# Antibody variants against a SecDF P1 head subdomain protein

The target is the SecDF P1 head subdomain domain-containing protein of Azorhizobium oxalatiphilum.

Target sequence, possibly a single domain: MILPGLLCALTLMTAPARADTVSLAAAKAVALKDPYSGRPAVTVQLTAESRHDLAALTQAHVGGQVEVRVRGRVLVTLAVRDPITSGTFSVAGLSPEEAETLAAELGAGALIEVKTLPPGH

Starting antibody Fv, with heavy (H:) and light (L:) chains each numbered sequentially: VH: QVQLVQSGAEVKKPGASVKLSCKASGYTSTDDIIHWVRQAPGQSLEWLGWIDLEDDETQYSQKFQDRVTITRDTSARTSYMELSSLRSGDTAVYFCARNDYFVDGSALQYWGKGTLVTVSS VL: DIQMTQSPDSLAVSLGERATINCKSSQSLYNEEVELNYLAWYQQKPGQPPKVLIYWGSLRASGVPDRFSASGSGTDFTLTISSLQAADVAVYYCHQAYSKRPTFGQGTKVEIK

Predicted structure:
């Protein structure tokens, strides 16, 4: 009975590549001013497919964290309490120029990468 | 996880002042707007004001602007709200609240548990 | 400041029936660039802080059941609970974030009939 032990070890040791990273497309990205602070932010509305992909990723990682990137730049790190299903979110902490640049990049098809983070260190 | 930890209940006499605290934890961003909202027993929510923890900018409710002062200690990621010239009508639960980076429209996603202030002779 | 008026002030609904809450703002909350409104709905149960149900006028927050839905634009908004459950007994507030001075509606208490 060597096959069951070997197959179990291989399966367990090579956990399938979870969707640890998804690439999301914006249907719309708009640089807006926060109504309170007046600071720039980019409001992102995902495509229907990308909304679904984000919901699936966050469903699989409830209790963990995700990192959101565009063109290698980390925009935000989030704790996932519940699946993220709305498909609309905002990026803050940008200069006016950075917000306009990010909105233009997303409108031109730059992808938003969402990566799960390992639990702790 | 974002949490807002508020100071403990207060009992005050008419004419006194009260200073409440709200400490934000579980995030690393400096771009935070902290709102203060109160609720008298059985009554509606009332917005009092907000402070930008980055630059000390404040905005106050017209109703309360003569009696409310909102301040911050950035190193402690803490907002303070002081209400002066207390009267019995100021008996309420005082909440602090903020939005989430990832959720927009300026909705207040995170709320403290509230601090009860009782004003009685 | 933008005034927010809810109707009704209180509402009694049988379990499993529809509850409908209206909110009117004194000026438009619509943003043409995102095609959404700066309007949120909150649920508040006794002894608890408010909880976001809806933002941008119509988007359910994470973890909010589908029996909650919201519609409307500009100045007129509606929150609907399609099949009231015991856990939905609460006070509901609309809230505008269009201006620097956000304001709440006066609240609508929902009870079981």
């Amino acid at each position: 009975m060597i096959l069951p032990g070997l197959l179990c070890a291989l399966t367990l040791m090579t956990a399938p590549a979870r969707a640890d990273t998804v690439s999301l497309a914006a249907a719309k990205a708009v640089a807006l001013k926060d109504p309170y602070s007046g600071r720039p932010a980019v409001t992102v509305q995902l495509t229907a497919e990308s909304r679904h992909d984000l919901a699936a990723l966050t469903q699989a990682h409830v209790g963990g964290q995700v990192e959101v990137r565009v063109r290698g730049r980390v925009l935000v790190t989030l704790a996932v309490r519940d699946p993220i299903t709305s498909g609309t979110f905002s990026v803050a902490g940008l200069s006016p120029e950075e917000a306009e640049t990010l909105a233009a990049e997303l409108g031109a098809g730059a992808l938003i990468e969402v990566k799960t983070l390992p639990p702790g260190h | 996880q974002v949490q807002l930890v508020q100071s403990g209940a207060e009992v005050k006499k008419p004419g006194a002042s009260v200073k409440l605290s709200c400490k934000a934890s579980g995030y690393t961003s400096t771009d935070d707007i902290i709102h203060w909202v109160r609720q008298a027993p059985g009554q509606s929510l009332e917005w009092l004001g907000w402070i930008d923890l980055e630059d000390d900018e404040t905005q106050y409710s017209q109703k309360f602007q003569d009696r409310v002062t909102i301040t911050r200690d950035t190193s402690a990621r803490t907002s303070y709200m002081e209400l002066s010239s207390l009267r019995s009508g100021d008996t309420a639960v005082y909440f602090c609240a903020r939005n989430d980076y990832f959720v927009d429209g300026s909705a207040l996603q995170y709320w403290g548990k509230g601090t009860l202030v009782t004003v009685s002779s | 400041d933008i005034q927010m008026t809810q109707s009704p002030d209180s509402l009694a609904v049988s379990l499993g029936e529809r509850a409908t809450i209206n909110c009117k703002s004194s000026q438009s909350l619509y943003n043409e660039e995102v095609e959404l409104n700066y309007l949120a709905w909150y649920q508040q149960k006794p002894g608890q802080p408010p909880k976001v149900l809806i933002y941008w006028g119509s988007l359910r927050a994470s973890g909010v059941p589908d029996r909650f839905s919201a519609s409307g634009s500009g100045t007129d908004f509606t929150l609907t609970i399609s099949s009231l459950q015991a856990a939905d007994v609460a006070v509901y507030y609309c809230h505008q974030a269009y201006s620097k001075r956000p304001t709440f509606g006066q609240g609508t208490k929902v009870e079981i009939k």

All structures and effects on binding are computed, not measured, and reflect how a structure prediction model judges the interface.

## L:Asn31 to Tyr

Tyrosine replaces L:Asn31 in CDR-L1, which only grazes target Leu32. The modelled interaction gets weaker, so the starting design remains the current lead. The ring packs against Leu32, but L:Glu33 and L:Val34 lose their hold on that residue, suggesting that the tyrosine displaces existing packing.

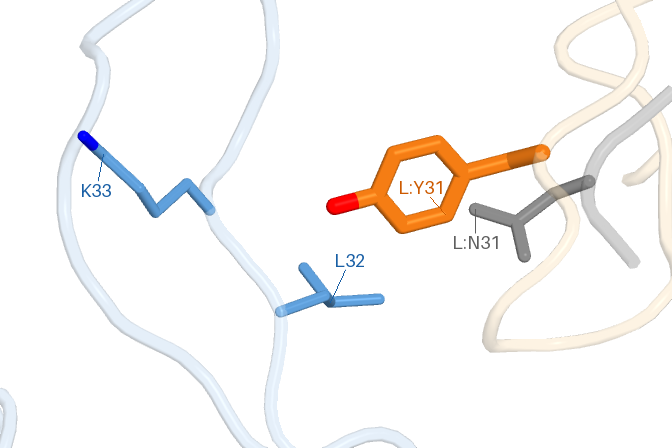
L:Asn31 to Tyr beside target Leu32 and Lys33, with the old side chain gray, the new one orange and target residues blue. These views use one predicted model apiece and draw its polar contacts as dashes; the description keeps to bonds found in a majority of the models.

## H:Asp52 to Ile

Isoleucine replaces H:Asp52 in CDR-H2, a salt-bridge partner of target Arg39. The variant ranks about level with the current lead and is not kept. The isoleucine rests against target Ser37. The bridge appears dispensable, perhaps because H:Asp55 also pairs with Arg39 in the starting design.

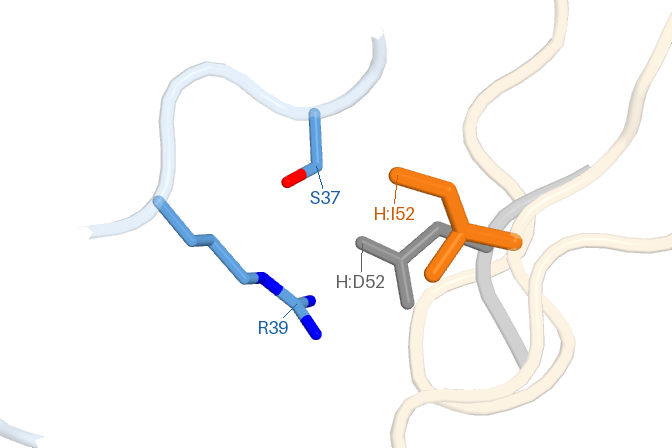
H:Asp52 to Ile near target Ser37 and Arg39.

## H:Asp52 to Gln, H:Glu54 to Thr, L:Ala97 to Trp and L:Lys100 to Leu

Both heavy-chain acids contact target Arg39, while the CDR-L3 residues lie at the fringe of target Pro35 and Tyr36. Together, the replacements are computed to be unfavorable.

H:Gln52 packs on Arg39 without a salt bridge, and H:Thr54 scarcely reaches it. L:Trp97 and L:Leu100 both pack against Tyr36, but CDR-L1 loses packing on target Leu32. Removing two negative charges near the arginine may outweigh the added nonpolar contact.

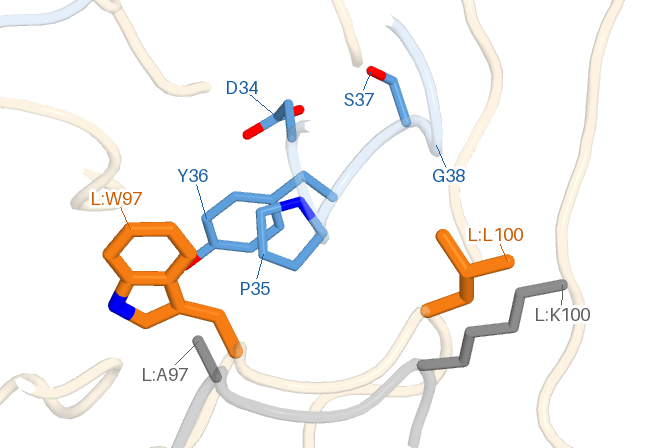
L:Ala97 to Trp and L:Lys100 to Leu beside target Asp34 through Gly38.

## H:Asp31 to Leu, H:Asp100 to Asn and L:Leu36 to Phe

Neither aspartate has a steady target contact, and L:Leu36 just brushes target Gln45. This variant ranks lower than the current lead.

H:Leu31 reaches target Arg39 and Ala92, while H:Asn100 stays out of contact. L:Phe36 packs against Gln45, but the backbone hydrogen bond between L:Val34 and Gln45 disappears. The larger ring may disturb CDR-L1, although its effect is not isolated.

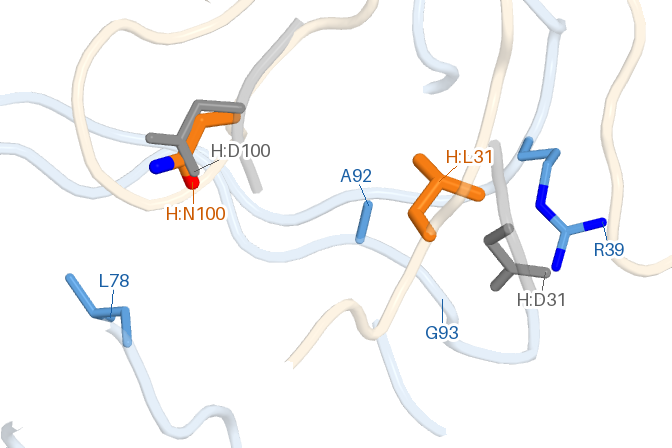
H:Asp31 to Leu and H:Asp100 to Asn with target Arg39, Leu78, Ala92 and Gly93.

## H:Ser106 to Val, L:Asn31 to Met and L:Val34 to Trp

H:Ser106 in CDR-H3 packs on target Tyr36 and forms a backbone hydrogen bond with it. L:Asn31 grazes target Leu32, while L:Val34 sits against Val30, Leu32 and Thr43 and makes a backbone hydrogen bond to Gln45.

The modelled interaction becomes far weaker. No reliable bound arrangement emerges, so the cause cannot be read from contacts. One possibility is that tryptophan is too large for the strand surface that valine occupies.

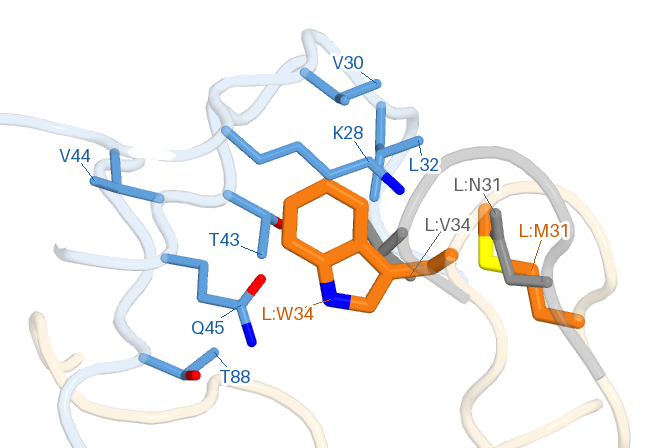
L:Val34 to Trp and L:Asn31 to Met near target residues including Val30, Leu32, Thr43 and Gln45.

## H:Thr30 to Asn, H:Val103 to Ser, H:Ser106 to Pro and L:Val34 to Ile

H:Thr30 and H:Val103 lack steady contacts. H:Ser106 engages target Tyr36, and L:Val34 covers the patch around target Val30. The combination is computed to be favorable and becomes the current lead.

L:Ile34 preserves the valine's contacts with a slightly larger branched side chain. H:Asn30 makes no steady contact, H:Ser103 lightly meets target Ile84 and Thr88 through Ser90, and H:Pro106 gives up the hydrogen bond to Tyr36. H:Asn99 now packs on Tyr36. Proline may stiffen CDR-H3 and isoleucine may fill its site better, but no single replacement can be credited.

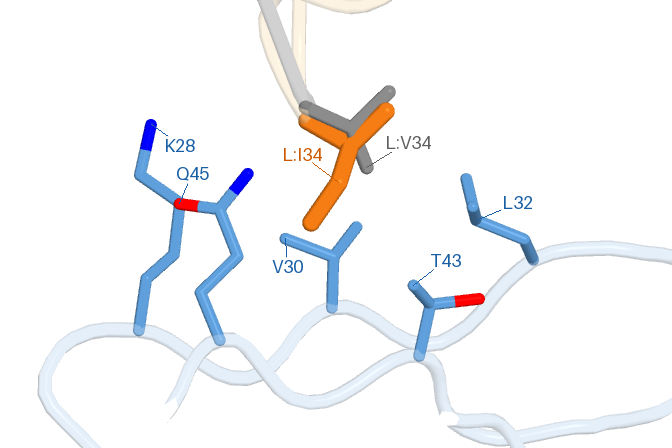
L:Val34 to Ile with target Lys28, Val30, Leu32, Thr43 and Gln45.

## H:Asp55 to His, H:Ala107 to Ser, H:Leu108 to His and L:Leu59 to Ile

H:Asp55 forms a salt bridge with target Arg39, H:Ala107 and H:Leu108 border target Tyr36, and L:Leu59 in CDR-L2 rests on target Ser86. With these replacements, the modelled interaction gets weaker.

H:His55 hydrogen-bonds to Arg39, which finds a new salt bridge with H:Glu57, and L:Ile59 extends to target Thr88. H:Ser107 drifts out of contact, H:His108 remains peripheral, and H:Asn99 loses its packing on Tyr36. Polar side chains may suit the surroundings of that ring poorly, though the contacts are mixed.

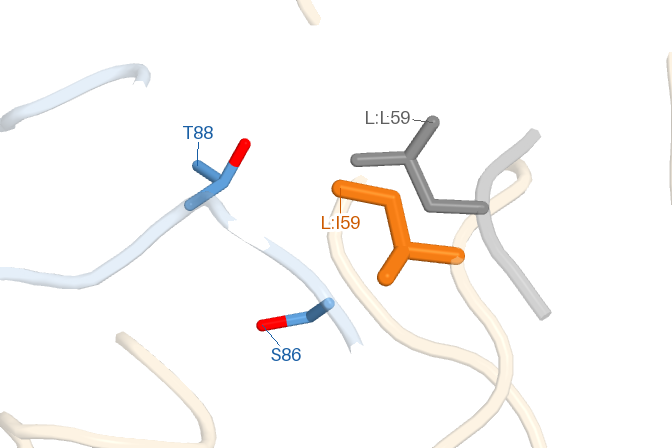
L:Leu59 to Ile beside target Ser86 and Thr88.

## L:Tyr38 to Lys

Lysine replaces L:Tyr38, the CDR-L1 ring that packs against target Pro35. The variant ranks far lower. The lysine only skims Pro35 and target Lys33, and new heavy-chain hydrogen bonds to target Ser90 and Gly93 do not compensate. An aromatic face probably suits proline much better than a flexible, charged chain does, especially near another lysine.

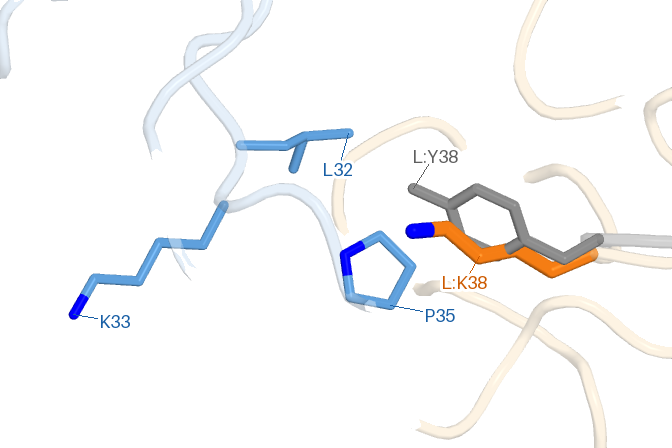
L:Tyr38 to Lys with target Leu32, Lys33 and Pro35.

## H:Asp104 to Lys

This replacement reverses the charge of H:Asp104 in CDR-H3, which packs on target Ile84 and Ser86 and hydrogen-bonds to Thr85 and Ser86. The modelled interaction gets stronger, and the variant becomes the current lead.

The lysine exchanges those contacts for a salt bridge with target Asp82. The pose also adjusts, bringing H:Tyr27 against target Ala79 and H:Tyr101 against Ser90. A long, positive side chain likely complements this acidic loop position better than aspartate does.

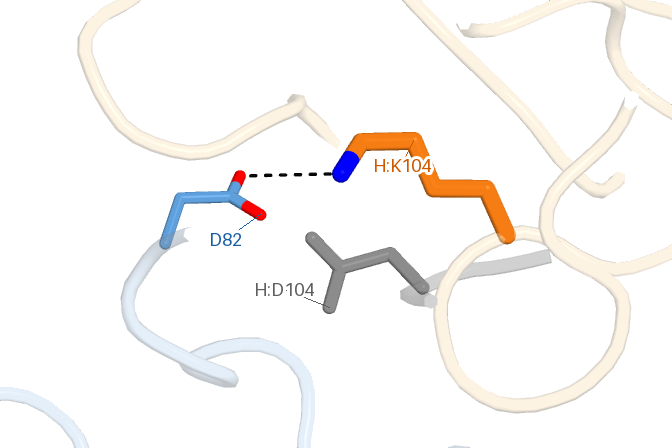
H:Asp104 to Lys near target Asp82, with the old binder laid onto the new pose.

## L:Leu36 to Gln

Glutamine replaces L:Leu36, which makes only glancing contact with target Gln45 and Thr88. The replacement is computed to be strongly unfavorable.

The glutamine still brushes Thr88, while packing is lost between L:Glu33 and target Val30 and between H:Trp50 and target Tyr36. The leucine's direct contacts hardly explain so large an effect. It may support the shape of CDR-L1, which would also fit the lower rank of the variant containing phenylalanine here.

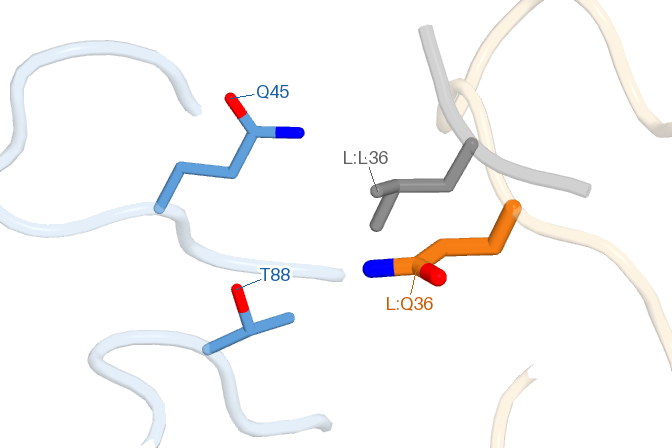
L:Leu36 to Gln near target Gln45 and Thr88.

## H:Tyr27 to Trp, H:Thr28 to Tyr, H:Tyr101 to Ile and L:Ala97 to Val

In CDR-H1, H:Tyr27 packs on target Ala79 and Arg81, and H:Thr28 grazes Arg81. H:Tyr101 spans target Asp34, Pro35, Ala41, Ser90 and Ala92, while L:Ala97 meets Tyr36. The modelled interaction becomes much weaker.

Neither new CDR-H1 ring holds a contact, and H:Ile101 only skirts target Ser90 through Ala92. L:Val97 stays on Tyr36, but H:Phe102 loses its backbone hydrogen bond with Ser90. Losing the broad packing of H:Tyr101 is a plausible contributor.

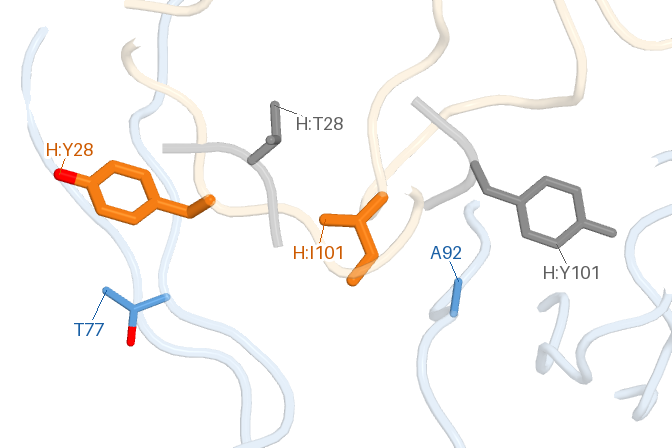
H:Tyr101 to Ile and H:Thr28 to Tyr with target Thr77 and Ala92, the old binder laid onto the new pose.

## L:Ser99 to Thr

Threonine adds a methyl group to L:Ser99, at the margin of target Pro35 and Tyr36. The ranking is essentially unchanged, and the current lead stays. The threonine is just as peripheral, so the methyl probably finds little to pack against.

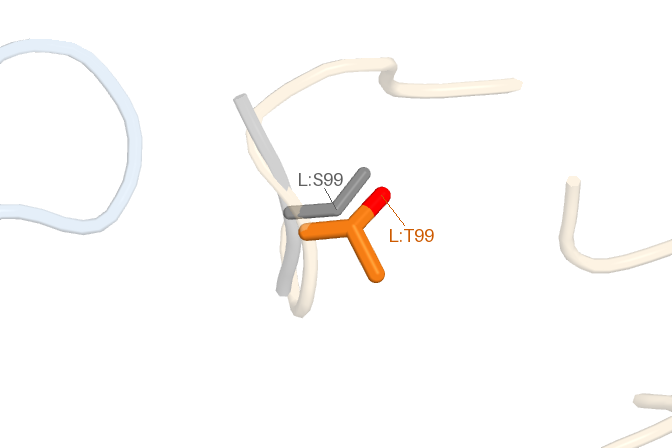
L:Ser99 to Thr, with no target residue close enough to be drawn.

## H:Ile33 to Leu, L:Asn31 to Tyr and L:Lys100 to Arg

H:Ile33 packs on target Tyr36 and Ser37. L:Asn31 lightly touches target Leu32, as L:Lys100 does Pro35 and Tyr36. The set is computed to be roughly neutral and is not carried forward.

H:Leu33 retains only Tyr36, L:Tyr31 packs on Leu32 and Pro35, and L:Arg100 hydrogen-bonds to the Ser37 backbone. Losses at H:Trp50, L:Glu33 and L:Leu59 may offset these gains. The earlier cost of L:Tyr31 seems to depend on context.

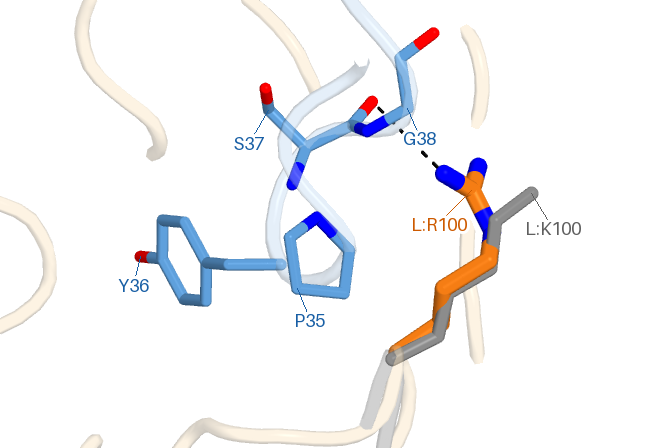
L:Lys100 to Arg beside target Pro35, Tyr36, Ser37 and Gly38.

## L:Lys100 to Arg

Here arginine alone replaces L:Lys100, at the edge of target Pro35 and Tyr36. The modelled interaction holds about steady, leaving the current lead in place. The arginine hydrogen-bonds to the Tyr36 backbone, but such a peripheral bond may gain little over bonding to water.

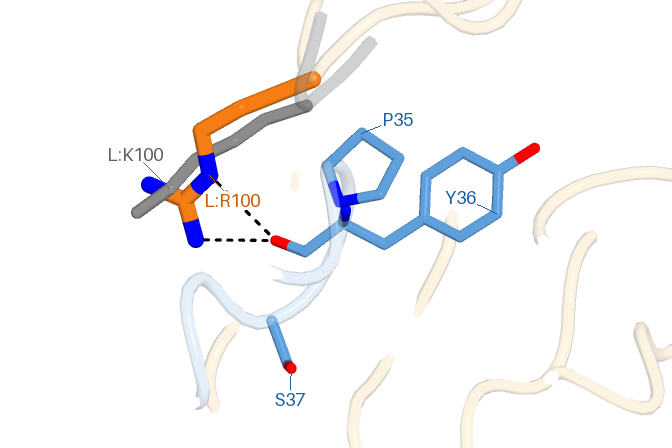
L:Lys100 to Arg near target Pro35, Tyr36 and Ser37.

## H:Tyr101 to Phe, H:Tyr110 to Asn and L:Leu59 to Asn

H:Tyr101 bridges the target surface from Asp34 to Ala92, H:Tyr110 packs on target Arg81, and L:Leu59 covers target Ser86 and Thr88. This variant ranks far below the current lead.

H:Phe101 keeps most of the ring's contacts but loses Ala92. H:Asn110 lets go of Arg81, and L:Asn59 retains only Ser86. The drop may reflect reduced packing at all these sites, so the tyrosine hydroxyl cannot be singled out.

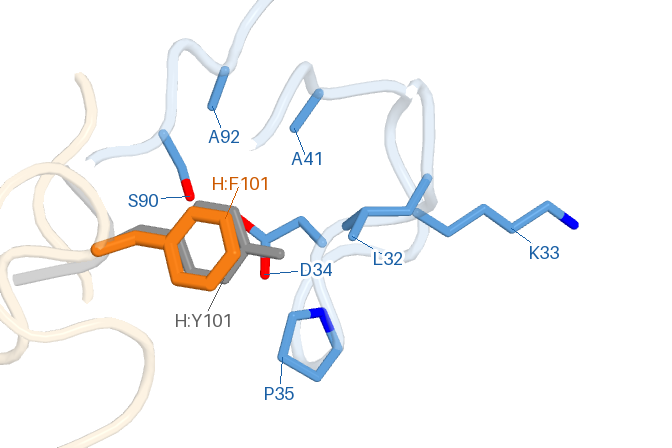
H:Tyr101 to Phe among target residues including Asp34, Pro35, Ala41, Ser90 and Ala92.

## H:Thr28 to Ile

Isoleucine replaces H:Thr28, which has only slight contact with target Arg81. The variant ranks about the same and is not adopted. The isoleucine makes no lasting contact, suggesting that this position contributes little directly.

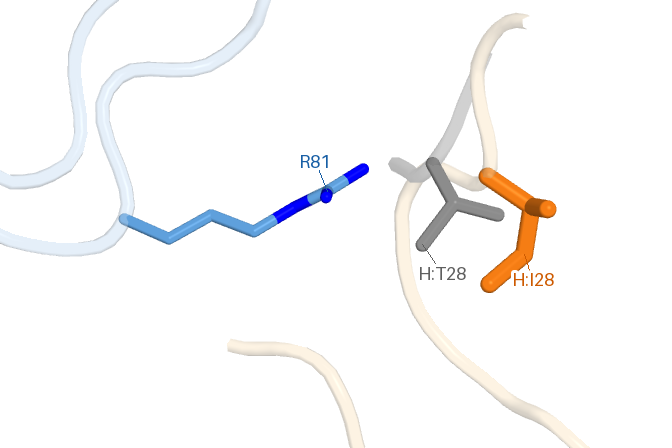
H:Thr28 to Ile near target Arg81.

## H:Ile33 to Leu, H:Asn99 to Asp and L:Glu33 to Lys

H:Ile33 and H:Asn99 both pack against target Tyr36, with H:Ile33 also reaching Ser37. L:Glu33 rests on target Val30 and forms a backbone hydrogen bond with Lys28. The modelled interaction gets stronger, making this variant the current lead.

H:Asp99 adds a hydrogen bond to Tyr36, whose hydroxyl is a good partner for a carboxylate. H:Leu33 stays on that ring, and H:Tyr101 joins it as H:Trp50 withdraws. L:Lys33 keeps the glutamate's contacts despite its opposite charge. The new bond is a plausible source of the gain, but the replacements are not separated.

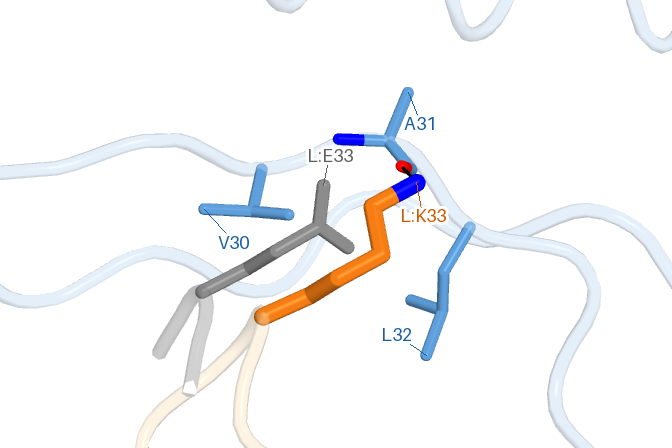
L:Glu33 to Lys beside target Val30, Ala31 and Leu32.

## The resulting design

The last variant is the best overall and ranks far higher than the starting design, with a confidently predicted interface. It carries H:Thr30 to Asn, H:Ile33 to Leu, H:Asn99 to Asp, H:Val103 to Ser, H:Asp104 to Lys, H:Ser106 to Pro, L:Glu33 to Lys and L:Val34 to Ile.

Final sequence: VH: QVQLVQSGAEVKKPGASVKLSCKASGYTSNDDLIHWVRQAPGQSLEWLGWIDLEDDETQYSQKFQDRVTITRDTSARTSYMELSSLRSGDTAVYFCARDDYFSKGPALQYWGKGTLVTVSS VL: DIQMTQSPDSLAVSLGERATINCKSSQSLYNEKIELNYLAWYQQKPGQPPKVLIYWGSLRASGVPDRFSASGSGTDFTLTISSLQAADVAVYYCHQAYSKRPTFGQGTKVEIK

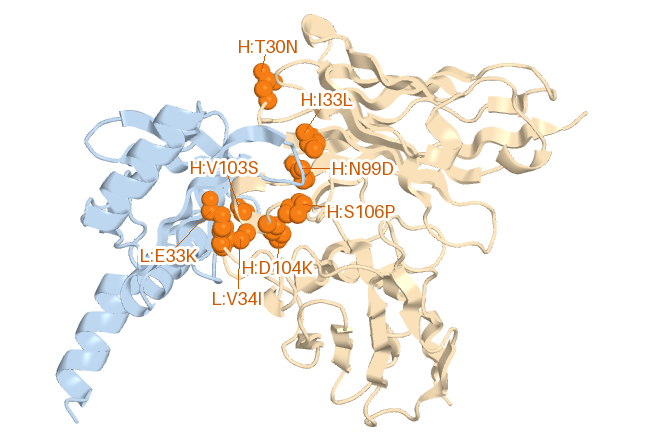
The whole final complex, with the target pale blue, the binder pale orange and side chains that differ from the start as orange spheres.

## What the predictions favor

The predictions favor enclosing target Tyr36 with packing from H:Leu33, H:Pro106, L:Ala97 and L:Pro102, and hydrogen bonds from H:His35 and H:Asp99. Aromatic residues suit the surrounding surface: L:Tyr38 covers target Pro35, and both it and H:Tyr101 hydrogen-bond to Asp34. H:Phe102, never replaced here, packs into the nonpolar patch of target Val68, Val76, Leu78, Ile84, Phe89 and Val91. The smaller patch at target Val30, Leu32 and Thr43 accommodates a branched aliphatic residue at L:34.

Complementary charges border this packing. Lysine at H:104, facing target Asp82, is the only replacement predicted to improve binding on its own. H:Asp31 and H:Asp52 pair with target Arg39, although the H:52 bridge appears dispensable in the starting design, and L:Glu35 pairs with target Lys28.

The clearest replacements to avoid are L:Tyr38 to Lys and L:Leu36 to Gln. Combinations that alter H:Tyr101, shrink H:Tyr110 and L:Leu59, or put tryptophan at L:34 also rank far lower, though the individual causes are uncertain. Conservative changes at L:99 and L:100, or isoleucine at H:28, offer little predicted benefit.